Biochemist: A tryptophan sits in a loop at this site, which also takes in several strands. The target is dihydrodipicolinate reductase from Alkalicaulis satelles, possibly just one domain, and the binder is a nanobody, numbered sequentially.

Target: MKTVLFGAASALLLAAASFASPAGQVFEVTETNTAYTVSFDAEGGYVIETADGSATGVWTLEEGVLCLTAADTGENRCAPWTDLEVGQSDVTTDWSEDGAAISITRIE

Starting nanobody: EVQLVESGGGLVQAGGSLGLSCSASGLTLSTKATGWYRQAPGKQREFVARIFSNGRIDYADTVKGRFTISRDNAKNTVYLQMNSLKPEDTAVYYCSSRLFSLVYYWGQGTLVTVSS

How do they meet?

Structural biologist: The starting design has no reliable pose. Every structure and every change in binding here is predicted, not measured.

Biochemist: The first round makes Thr31Ile/Leu99Val/Ser101Phe in the nanobody's CDR1 and CDR3.

Structural biologist: The old residues have no assignable contacts, and predicted affinity holds steady. The pose remains uncertain, so the start stays the incumbent, our best design so far.

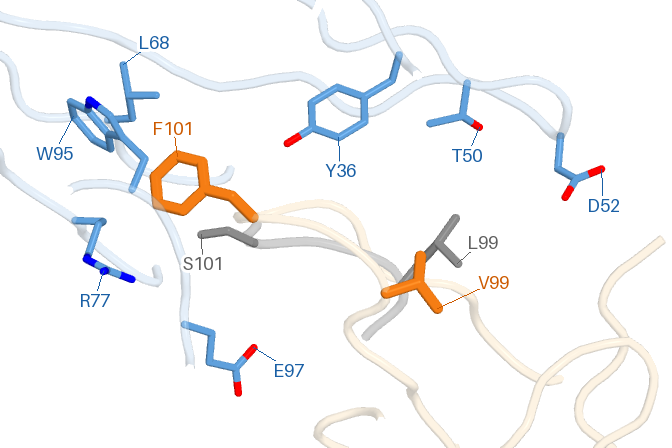
Ser101Phe and Leu99Val near target Tyr36, Arg77 and Trp95, with old side chains gray, new ones orange and target residues blue. Each close-up shows one of several predicted models, with close polar atoms joined by dashes; the description keeps to bonds found in a majority of the models.

Biochemist: What about Ser101Asp/Tyr104Phe/Tyr105Arg, in the same unplaced CDR3?

Structural biologist: Predicted affinity hardly moves, and the incumbent stays. Asp101 pairs with target Arg77, Arg105 with target Asp52, and Phe104 touches target Thr73 and Glu75. These contacts don't explain the lack of gain.

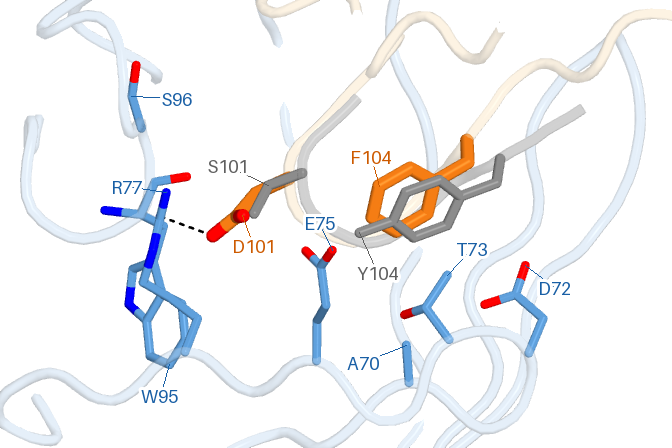
Tyr104Phe and Ser101Asp near target Thr73, Glu75 and Arg77.

Biochemist: And Ser101Ile alone, again with no known partners for the serine?

Structural biologist: Predicted affinity rises, making this the incumbent. Ile101 rests against target Trp95 and Arg77. Its branched hydrocarbon probably suits the indole ring and the arginine's nonpolar stem.

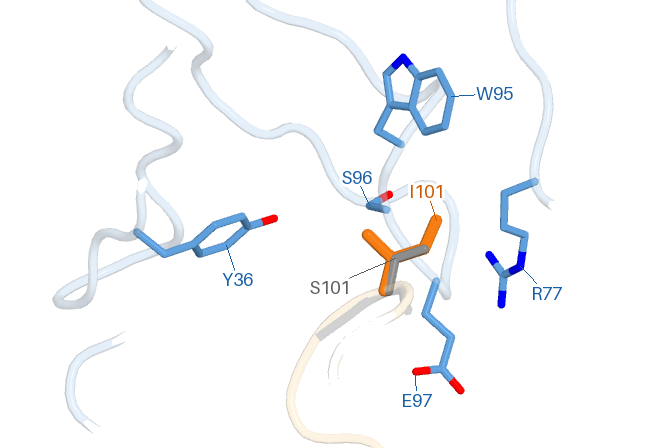
Ser101Ile near target Arg77 and Trp95.

Biochemist: Next is Arg98Tyr/Leu99Val/Tyr104Arg. What do those CDR3 residues touch?

Structural biologist: Arg98 forms salt bridges with target Glu75 and Glu97, Leu99 grazes target Asp52, and Tyr104 meets target Thr73 and hydrogen-bonds to Glu75. Predicted affinity falls, and the pose becomes uncertain. Disrupted bonding to the glutamates may contribute, but no replacement is isolated.

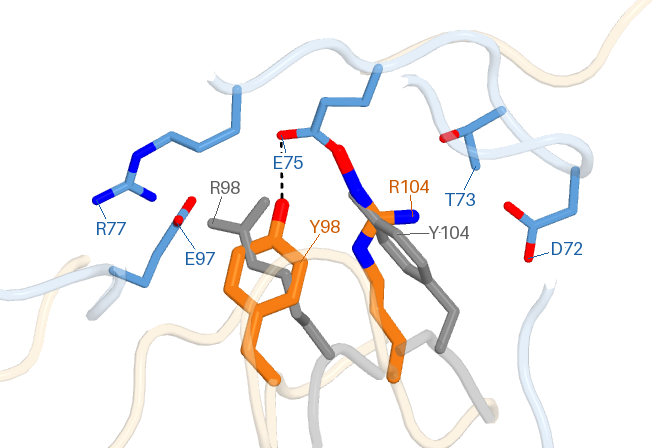
Arg98Tyr and Tyr104Arg near target Thr73, Glu75 and Glu97.

Biochemist: How about Ile101Glu/Leu102Lys?

Structural biologist: Ile101 lies against target Arg77 and Trp95, and Leu102 against target Leu68, Glu75 and Arg77. Here predicted affinity falls steeply, leaving no dependable pose. Despite opposite charges nearby, burying charged groups on this partly nonpolar surface is probably costly.

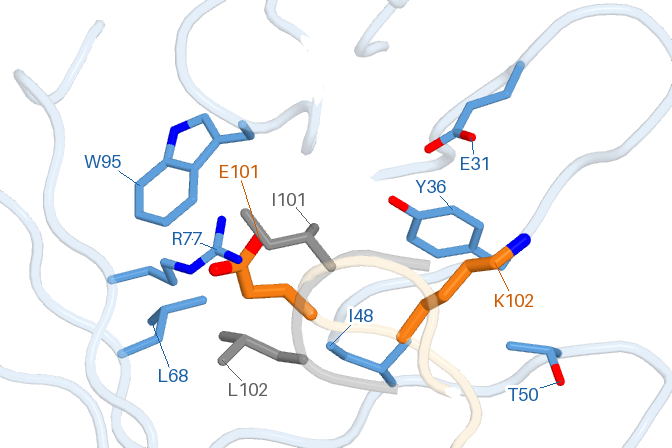
Leu102Lys and Ile101Glu, laid onto the earlier design's pose, near target Leu68, Arg77 and Trp95.

Biochemist: Then Arg98Met/Phe100Val/Leu102Phe?

Structural biologist: Arg98 and Leu102 have the partners just described, while Phe100 covers target Glu31, Thr34, Tyr36 and Thr50. Predicted affinity rises sharply, and this becomes the incumbent. Phe102 reaches target Tyr46, Ile48, Leu68, Ala70, Glu75 and Asn76. Val100 keeps Thr34 and Tyr36, and Met98 touches Glu97, so the old salt bridges are dispensable here.

In the nanobody's framework, Tyr37 gains a hydrogen bond to target Glu75, and Gln44 meets target Asp72 as Trp106 leaves it. The ring at 102 plausibly fills a hydrophobic patch, though the replacements share the credit.

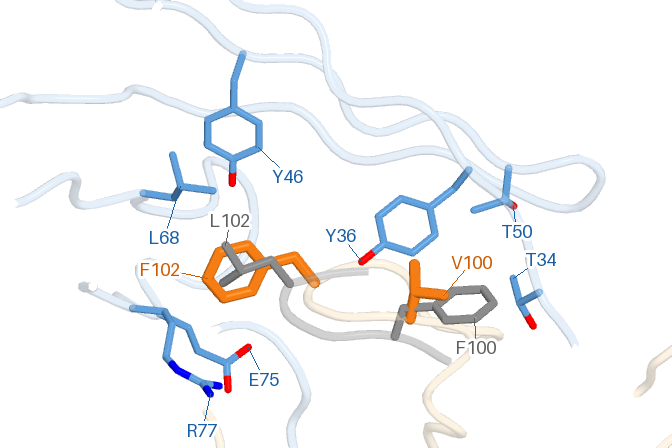
Leu102Phe and Phe100Val near target Thr34, Tyr36, Tyr46 and Leu68.

Biochemist: What does Ile101Leu/Phe102Gly/Tyr104Lys do?

Structural biologist: Ile101 sits on target Arg77 and Trp95, Phe102 occupies that patch, and Tyr104 bonds to target Glu75. There is a large fall in predicted affinity. Leu101 touches target Ile48 and Trp95, and Lys104 pairs with target Asp72, but Gly102 only brushes target Ala55. Emptying the patch likely costs more than a salt bridge repays.

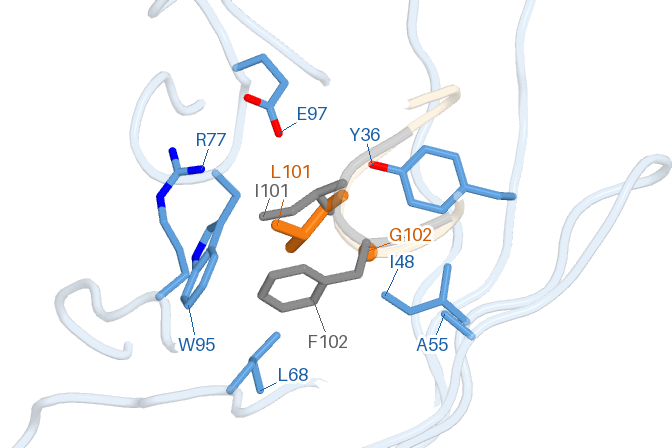
Phe102Gly and Ile101Leu near target Ile48, Ala55, Leu68 and Trp95.

Biochemist: And Arg50Tyr/Phe102Leu/Tyr104Glu, which extends into CDR2?

Structural biologist: The nanobody's Arg50 forms a salt bridge with target Glu75, Tyr104 hydrogen-bonds to it, and Phe102 lies alongside. Predicted affinity falls a long way, with no trustworthy pose. Trading that glutamate's partners for a neutral ring and a like charge may hurt, as may shrinking residue 102.

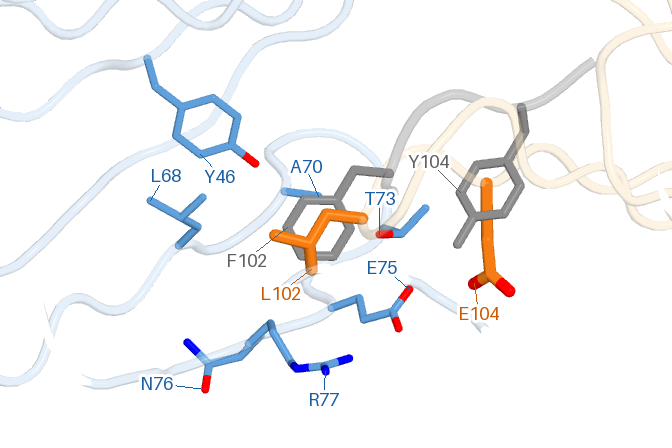
Phe102Leu and Tyr104Glu near target Tyr46, Leu68 and Glu75.

Biochemist: Does Ile57Leu in CDR2 matter?

Structural biologist: Ile57 has no lasting contact with the target, and predicted affinity is essentially unchanged. Leucine makes none either, so the incumbent stands.

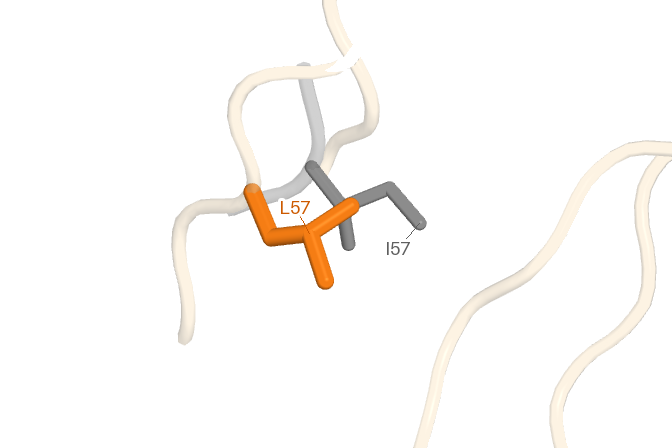
Ile57Leu, with no target residue close enough to draw.

Biochemist: Back in CDR3, what about Val100Phe/Ile101Leu/Tyr105Trp?

Structural biologist: Val100 touches target Thr34 and Tyr36, Ile101 target Arg77 and Trp95, and Tyr105 hydrogen-bonds to target Asp52. This round, predicted affinity falls heavily. Phe100 meets target Val29, Tyr36 and Ile48, while Phe102 loses target Tyr46 and Ile48. Leu101 keeps isoleucine's partners, and Trp105 touches Asp52 without the hydrogen bond. Added bulk may dislodge Phe102, and the missing bond could also matter.

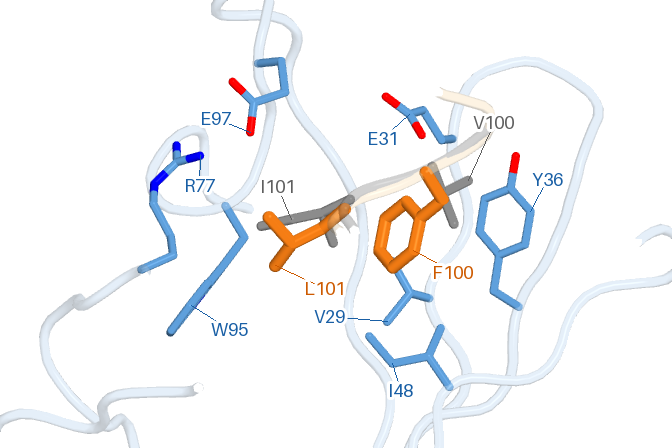
Val100Phe and Ile101Leu near target Val29, Tyr36, Ile48 and Trp95.

Biochemist: Now Ala33Pro/Thr34Ser, in the nanobody's CDR1?

Structural biologist: Neither original residue touches the target consistently. Predicted affinity rises, and both replacements join the incumbent. Pro33 just skims target Glu97 and Ser34 has no steady partner, so contacts explain little. Proline might stiffen the loop.

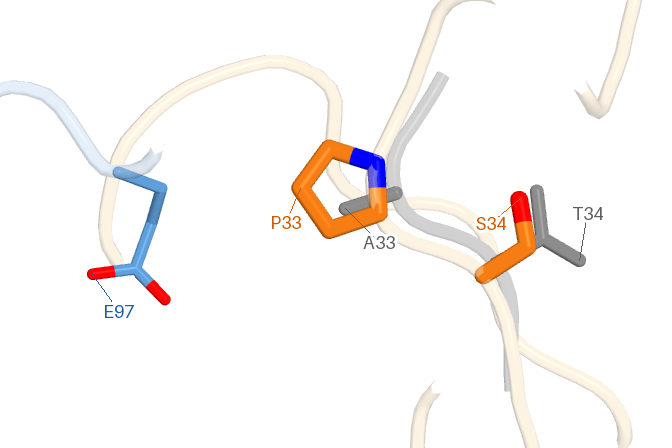
Ala33Pro and Thr34Ser near target Glu97.

Biochemist: What happens with Leu99Phe/Phe102Met?

Structural biologist: Leu99 leans on target Thr50, and Phe102 spans its patch, now including target Arg77. Predicted affinity falls markedly. Phe99 adds target Thr34 and Asp52, and Ile101's backbone bonds to target Glu31, but Met102 retains only Leu68, Ala70 and Arg77. Gln44, Met98 and Val103 of the nanobody also lose contacts. A flexible chain may replace the flat ring poorly, or Phe99 may shift the loop.

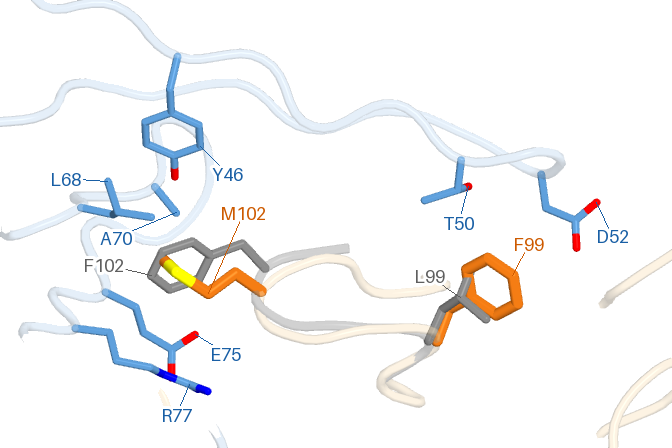
Phe102Met and Leu99Phe near target Tyr46, Thr50, Leu68 and Arg77.

Biochemist: And Leu29Phe in CDR1?

Structural biologist: Leu29 makes no persistent target contact. Predicted affinity stays level, and the phenylalanine finds no partner either. The incumbent keeps leucine.

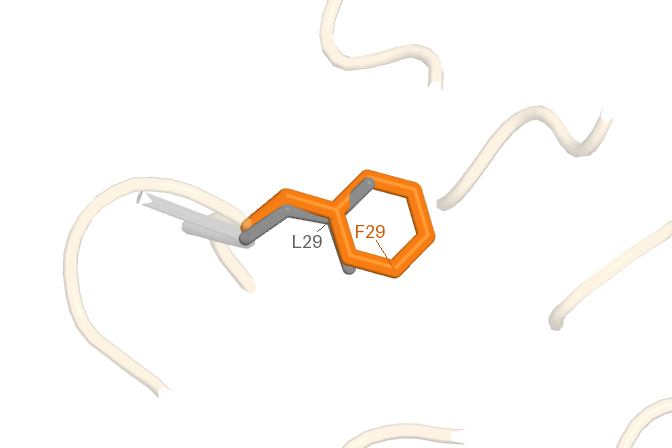
Leu29Phe, with no target residue within drawing range.

Biochemist: How does Arg50Ser/Tyr104Pro/Tyr105Arg fare?

Structural biologist: Arg50 and Tyr104 both bond to target Glu75, and Tyr105 to target Asp52. A steep fall in predicted affinity follows, and the pose is no longer credible. Stripping those polar partners is a likely cause, and proline may also distort CDR3.

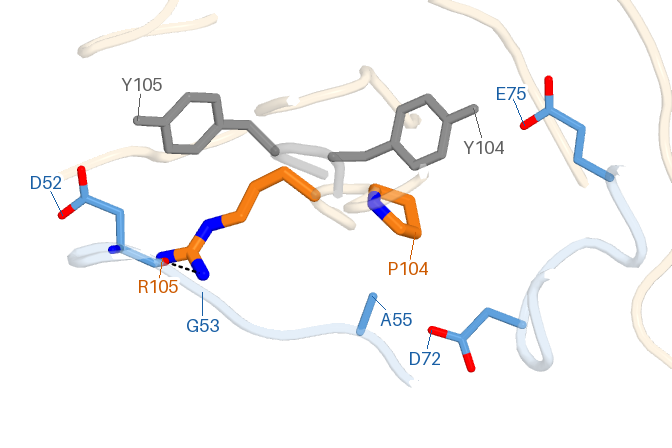
Tyr105Arg and Tyr104Pro near target Asp52 and Glu75.

Biochemist: What about Leu99Ile by itself?

Structural biologist: Leu99 contacts target Thr50. With the isomer, predicted affinity rises, giving a new incumbent. Ile99 touches both Thr50 and target Asp52, and the nanobody's Val103 now reaches Thr50 too. Branching nearer the backbone may seat the loop more snugly, although valine, also branched there, brings no gain in its combinations.

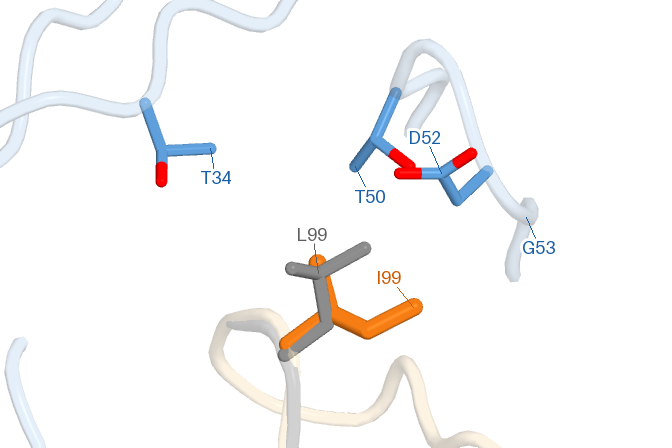
Leu99Ile near target Thr50 and Asp52.

Biochemist: And Arg50Tyr alone?

Structural biologist: The arginine holds its salt bridge with target Glu75. On replacing it, predicted affinity falls. Tyr50 finds no stable partner, and Phe102 picking up target Ile48 does not compensate. This isolated replacement suggests that the charge pair contributes, and the incumbent keeps it.

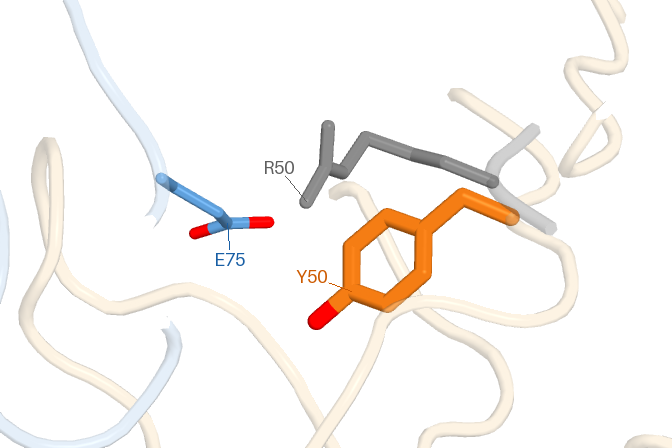
Arg50Tyr near target Glu75.

Biochemist: Which design comes out best overall?

Structural biologist: The one carrying Ala33Pro/Thr34Ser/Arg98Met/Leu99Ile/Phe100Val/Ser101Ile/Leu102Phe. Its predicted affinity is far above the start's, and its modelled interface is confident.

Best nanobody: EVQLVESGGGLVQAGGSLGLSCSASGLTLSTKPSGWYRQAPGKQREFVARIFSNGRIDYADTVKGRFTISRDNAKNTVYLQMNSLKPEDTAVYYCSSMIVIFVYYWGQGTLVTVSS

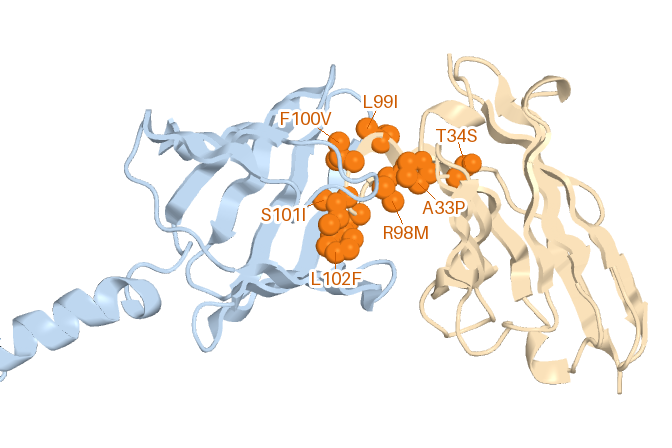
The whole final complex, with the target pale blue, the nanobody pale orange and side chains differing from the start as orange spheres.

Biochemist: So what does this target want from a binder?

Structural biologist: The predictions favor a hydrophobic CDR3 with polar partners around it. Phenylalanine at 102 covers target Tyr46, Leu68 and Ala70. Compact, branched residues flank it: Ile99 on target Thr50 and Asp52, Val100 on target Thr34 and Tyr36, Ile101 on target Arg77, and Val103 on target Ile48, Thr50, Gly53 and Ser54. The nanobody's Met98 and Phe52 lie against target Glu97, and Pro33 with Ser34 is favored as a pair.

Target Glu75 takes a positive charge from the nanobody's Arg50 and hydrogen bonds from Tyr37 and Tyr104. Tyr105 bonds to target Asp52, and Gln44 to the backbone of target Ala71.

The predictions argue against charging 101 and 102 together, shrinking 102, adding rings at 99 or 100 in the best design, and removing Glu75's partners. Most of those warnings come from combined replacements, and only Arg50Tyr is isolated.